Side-chain swaps in a minibinder against an ead/Ea22-like protein

The target was an ead/Ea22-like family protein from the Klebsiella/Raoultella group.

Target sequence: MTTDITELAQREKFEAWAEECNALPWGYLKKLRIYTGFYSDHTYTSLWAAWKAAGAELVEALEKAQQYAKERDAENQDLMLTVGRLRVEREELESRTVKLPKKNIGWDRDEDDCWNNAIDACTEALTAAGIKWELSR

Starting binder sequence: SSPPLQILVDLTRDARRRGMRDVARIFNDVLGEALARAAPDAADPGPSPDERRRFRRQVRDHRAFSRYLAQ

Predicted structure:
């Protein structure tokens, strides 16, 4: 671990916490500092080492969670682009489908035959031209 | 002289209005064939005056569609 502003802030937080837990006066552990990473009382040297190790584990877990979220966001963006492209392709295919009135299903044979023959002629010609069609309703 | 001619006119007009030239051409060709079949035989008295007016109107519409499609 390198000594920096973050480590100094963590050391002060640790000392305040340990002083409160042990009913010690403010600044007590600061006076027990020998050199980097040590206190004249071995118990606090061990506790500070444990505090740093636990903090390092938490930072590592946070960084992994942030990376995972970043990867999920990138994957989500790729999926959204794919969905958008597929929607455009579907709309283009659907816009080329010609809709025709449904055939008459009544029992007036002469009029129904004339109507249905006209629709059949149109659908046959569309099919021969390779144009997709569908009957209404 | 039957309702199918007007259906074909209406379908052709709708395809033209929507800018679908290939569909409008297909429907206008079907209309043209149907008009040729419905043309009165010279030896036959023919349909009523109202039916003749409707038929002439449908022939006029077919010719207008054909001019549009020739552009």
């Amino acid at each position: 671990m390198t000594t920096d502003i973050t480590e100094l802030a963590q050391r002060e937080k640790f000392e305040a916490w340990a002083e409160e837990c042990n009913a010690l006066p403010w600044g007590y552990l600061k006076k027990l500092r020998i050199y980097t990473g040590f206190y004249s009382d071995h118990t606090y040297t061990s506790l500070w080492a444990a505090w740093k190790a636990a903090g390092a584990e938490l930072v590592e877990a946070l960084e992994k969670a942030q990376q995972y979220a970043k990867e999920r966001d990138a994957e989500n963006q790729d999926l959204m682009l794919t969905v958008g492209r597929l929607r455009v392709e579907r709309e283009e295919l659907e816009s080329r489908t010609v809709k025709l009135p449904k055939k008459n299903i009544g029992w007036d044979r002469d009029e129904d035959d004339c109507w249905n023959n006209a629709i059949d002629a149109c659908t046959e010609a569309l099919t021969a031209a390779g144009i997709k069609w569908e009957l209404s309703r | 002289s039957s309702p199918p001619l007007q259906i074909l006119v209406d379908l052709t007009r709708d395809a033209r209005r929507r800018g679908m030239r290939d569909v409008a051409r297909i429907f206008n060709d079907v209309l043209g064939e149907a008009l040729a079949r419905a043309a009165p035989d010279a030896a036959d008295p023919g349909p009523s005056p109202d039916e003749r007016r409707r038929f002439r109107r449908q022939v006029r519409d077919h010719r207008a569609f054909s001019r549009y499609l020739a552009q």

All structures and effects on binding described here were computed, and none has been checked by experiment.

The first trial made two swaps in the binder's second helix, I26A and E33Q, and was predicted to be very harmful. In the parent sequence, meaning the best design so far, I26 rested against target A125 and L126, while E33 had no steady partner. The variant could not be placed confidently on the target, perhaps because alanine was too short to cover that nonpolar patch.

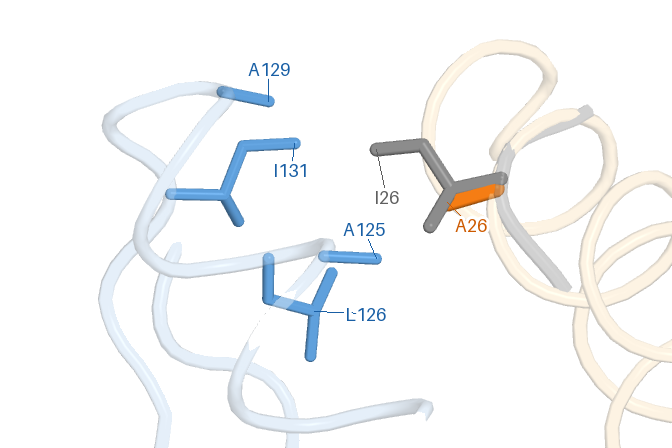
I26A overlaid on the parent pose, with the old side chain gray, the new one orange, and target A125, L126, A129 and I131 blue. Throughout, dashed lines are the polar contacts of just the one model drawn; the discussion ignores those that don't recur across predictions.

Trial 2, V23F, was strongly disfavored by the calculation. On the binder's second helix, V23 had nestled against target V98, L126 and I131. No reliable pose emerged with phenylalanine, whose ring may have been too large for the space.

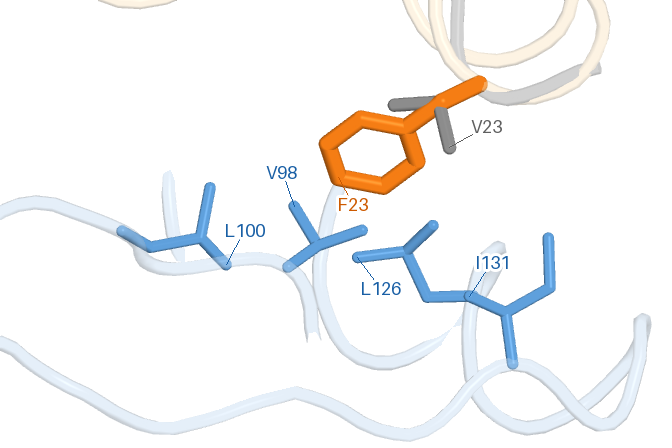
V23F overlaid on the parent pose, beside target V98, L100, L126 and I131.

Trial 3 combined L11F and V30F, a pair predicted to do considerable harm. L11, on the binder's first helix, had met target L100 and P101, and V30, on the second, had met target A121. Two added rings could have held the helices away from the target, but the pose was uncertain and neither swap could be blamed alone.

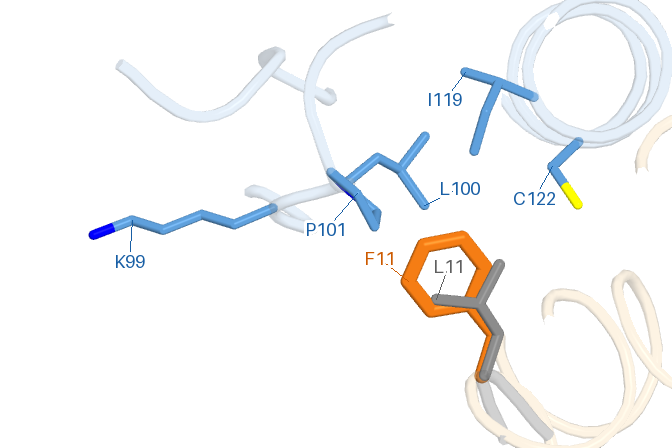
L11F overlaid on the parent pose, near target K99, L100, P101, I119 and C122.

In trial 4, the calculation heavily disfavored I7Q with F27M. Binder I7 had leaned on target W115 from the first helix, while F27 spanned target V98, L100, C122 and L126 from the second. No dependable placement remained. A polar amide at one nonpolar contact and the loss of a broad ring at another were both plausible costs.

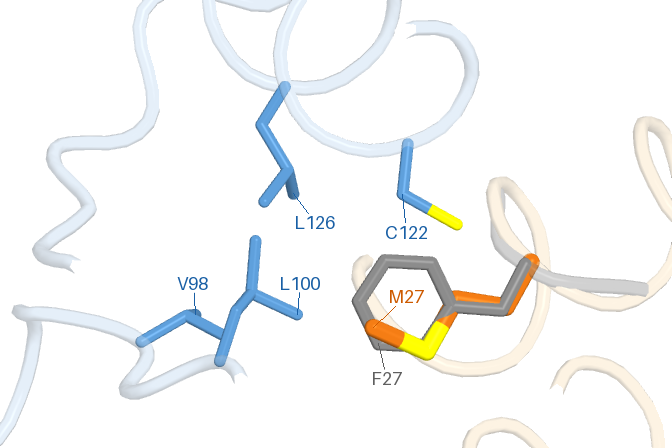
F27M overlaid on the parent pose, among target V98, L100, C122 and L126.

Trial 5, S2L with M20F, was predicted to be harmful. S2, at the start of the binder's first helix, had no lasting contact, and its loop residue M20 only grazed target R96 and V98. Such sparse contacts did not explain why the variant lacked a convincing pose.

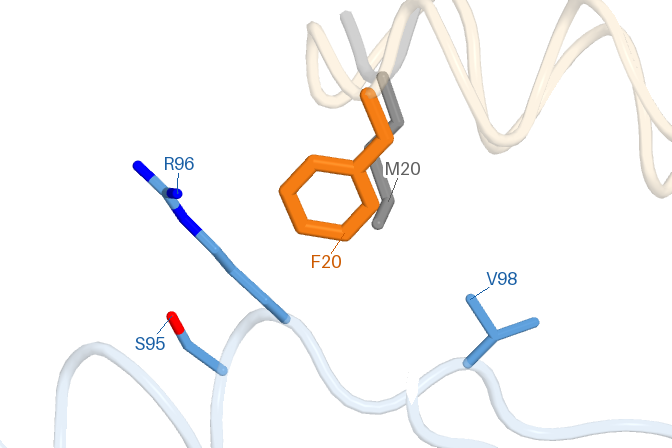
M20F beside target S95, R96 and V98.

Trial 6 paired I7M with V23L and was disfavored. The swaps altered the binder residues facing target W115 and the target's V98, L126 and I131 cluster. Both kept a nonpolar character, suggesting a problem of shape, though the complex was too uncertain to show new contacts.

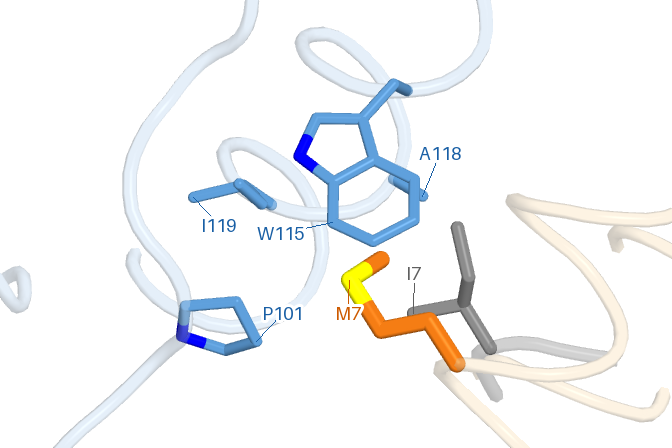
I7M with target P101, W115, A118 and I119.

L8F, in trial 7, was predicted to be harmful. L8 had lain against target A118 from the binder's first helix, and the variant had no trustworthy pose. Alanine lets a neighboring helix come close, which may have left little room for a rigid ring.

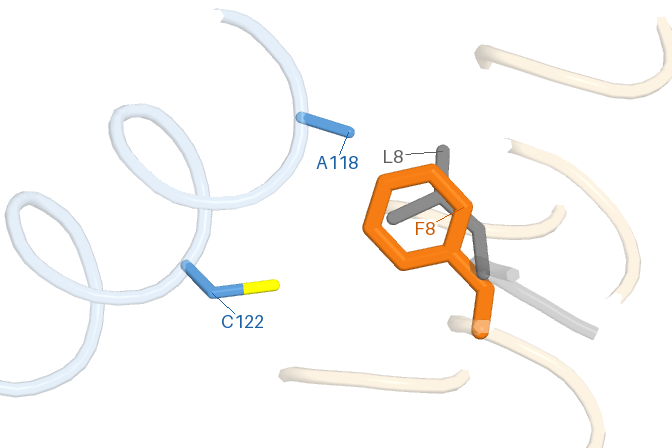
L8F next to target A118 and C122.

Trial 8 introduced V23Y, which the calculation strongly disfavored. Valine's contacts with target V98, L126 and I131 gave way to an uncertain placement. Like phenylalanine, tyrosine probably overfilled the site, and it also brought a hydroxyl into oily surroundings.

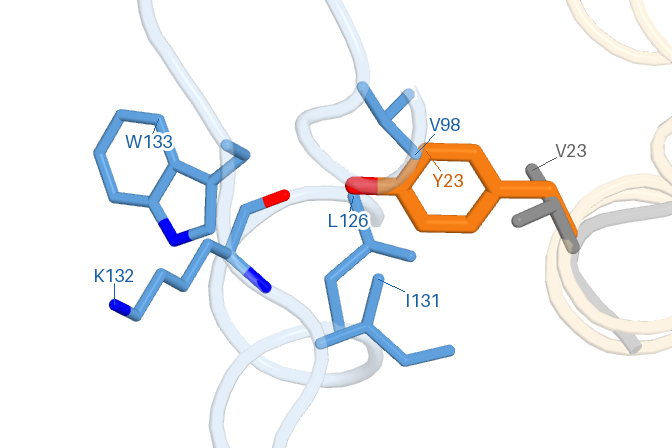
V23Y overlaid on the parent pose, with target V98, L126, I131, K132 and W133.

Trial 9, L11R, was predicted to be very harmful. Leucine had covered target L100 and P101, whereas the arginine variant could not be positioned reliably. Burying a charge is costly, and neither of those target side chains could have neutralized it.

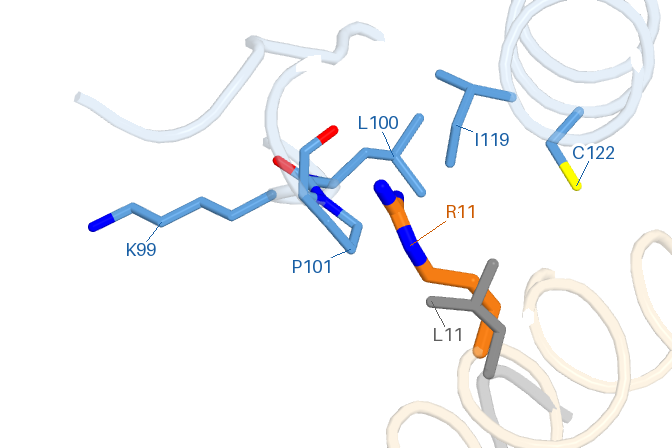
L11R overlaid on the parent pose, near target K99, L100, P101, I119 and C122.

Trial 10 joined S2A to I26A and was strongly disfavored. Binder S2 had no steady contact to lose, but I26 had covered target A125 and L126, and again no firm pose appeared. Since the first trial shared I26A, trimming that side chain was the likelier cause, although it was never tested alone.

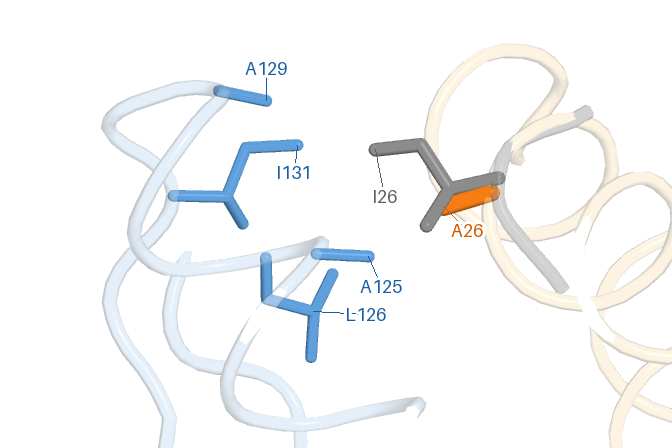
I26A overlaid on the parent pose, facing target A125, L126, A129 and I131.

Trial 11 tested V23L by itself, and the predicted harm was large. Even this modest enlargement beside target V98, L126 and I131 left the pose in doubt, so the site appeared to need valine's compact shape. The milder result in trial 6 hinted that I7M had offset some of the damage.

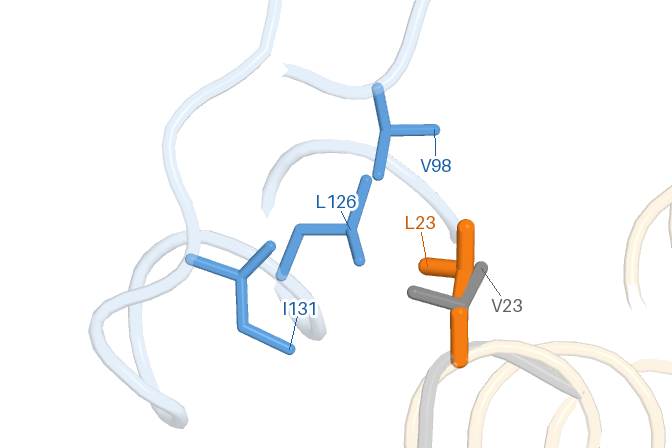
V23L overlaid on the parent pose, against target V98, L126 and I131.

Trial 12, M20E, was predicted to be helpful. In the binder's loop, methionine had brushed target R96 and V98, and glutamate brushed only R96. A negative charge near arginine, or a more water-friendly loop, might account for the gain, but no salt bridge was seen from E20. This variant replaced the starting design as the parent sequence.

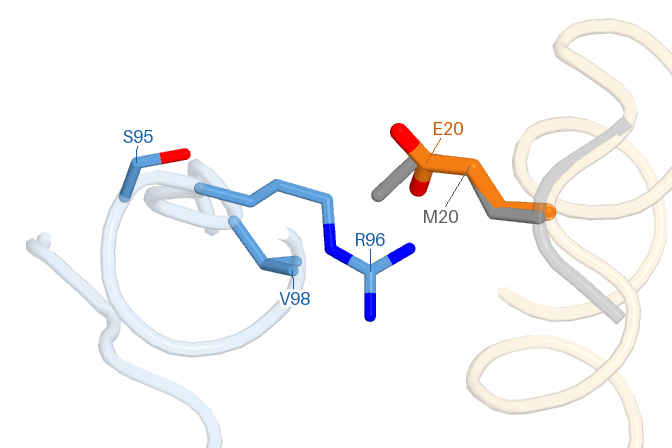
M20E beside target S95, R96 and V98.

Trial 13 added F27L and V30I, which together were heavily disfavored. In the parent sequence, F27 touched target L100, C122 and L126, and V30 touched target A121 and C122. The variant had no credible placement. Shrinking one side chain while enlarging its neighbor a turn away may have spoiled the second helix's fit, and neither swap was kept.

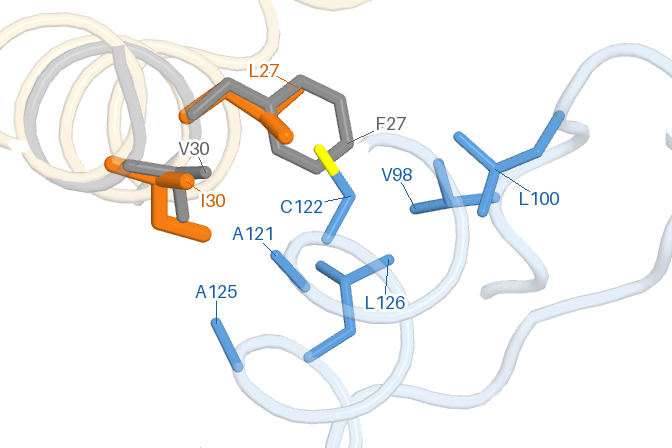
F27L and V30I overlaid on the parent pose, with target V98, L100, A121, C122, A125 and L126.

Trial 14 combined I7M with E33Q and was strongly favored by the calculation. Where I7 had met only target W115, M7 reached P101, W115, A118 and I119, and binder P3 also gained a contact with W115. Q33, like E33, had no steady partner. Methionine's longer, flexible chain seemed the likelier source of the gain, though this trial did not separate the swaps. Both joined M20E in the parent sequence.

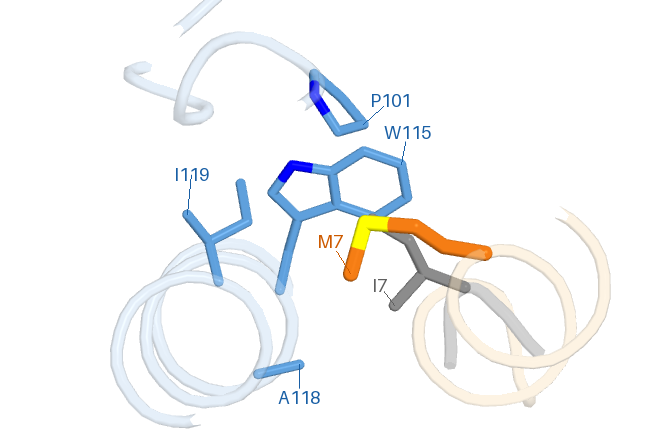
I7M among target P101, W115, A118 and I119.

In trial 15, S1G and P3R were predicted to be helpful. Near the start of the binder's first helix, P3 had touched target W115. R3 lay along target W107, E111 and W115 and formed a salt bridge with E111, which binder P4 now contacted too. Arginine plausibly suited this spot because it can both lie against aromatic rings and pair with an acid. At the binder's tip, G1 just skimmed E111, where S1 had made no steady contact. Both swaps were carried forward, their separate shares unknown.

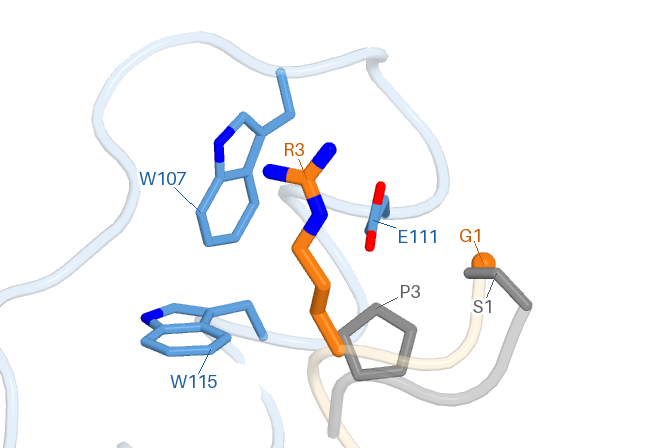
P3R and S1G near target W107, E111 and W115.

Trial 16, R3P with V30I, was disfavored. Proline only grazed target W115, giving up the W107 contact and the E111 salt bridge, and binder P4 lost E111 as well, although M7 picked up target A118. Binder I30 kept valine's partners, target A121 and C122. The lost contacts pointed to arginine's removal, but a cost from V30I could not be excluded, and the parent sequence stayed unchanged.

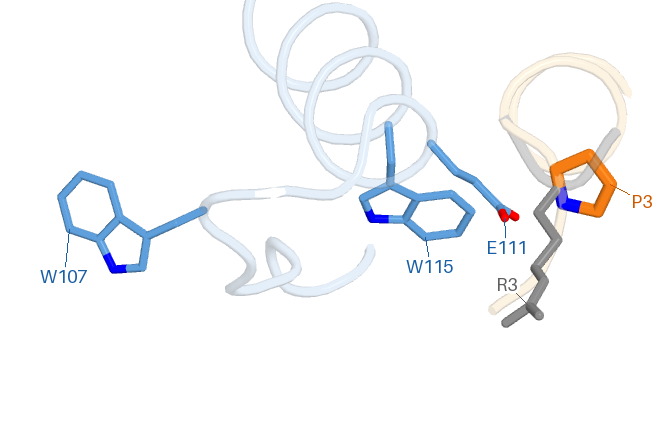
R3P near target W107, E111 and W115.

The best design overall came from trial 15. It carried S1G, P3R, I7M, M20E and E33Q, had a confidently modeled interface, and was strongly favored over the start.

Final binder sequence: GSRPLQMLVDLTRDARRRGERDVARIFNDVLGQALARAAPDAADPGPSPDERRRFRRQVRDHRAFSRYLAQ

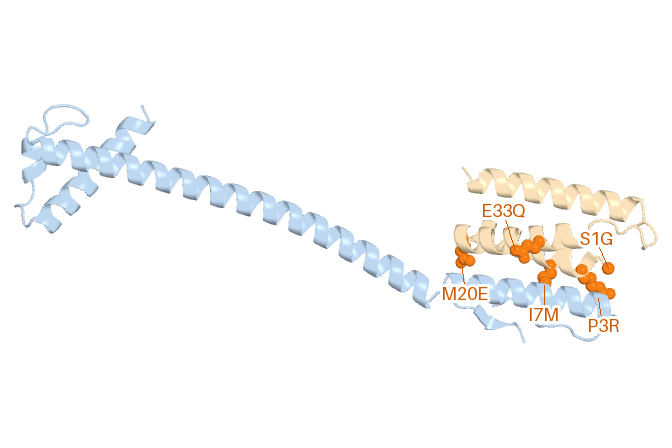
The whole final complex, with the target pale blue, the binder pale orange, and side chains that differ from the start as orange spheres.

Against this target, the predictions favored a closely fitted nonpolar face built from two binder helices. On the first, that meant flexible methionine at position 7 against target P101, W115 and I119, leucine at 8 against A118, and leucine at 11 against L100 and P101. On the second, it meant compact valine at 23 beside target V98 and I131, isoleucine at 26 over A125 and L126, phenylalanine at 27 across V98, L100, C122 and L126, and valine at 30 by A121 and C122.

Charge was favored at the edges. Binder R3 paired with target E111 beside the two tryptophans, with P4 packed alongside, while binder D22 paired with target R96, with E20 nearby. The predictions argued most directly against enlarging binder V23, putting an aromatic ring at 8, or placing a charge at 11. Trimming I26 and replacing F27 also looked worth avoiding, though that evidence came only from paired swaps.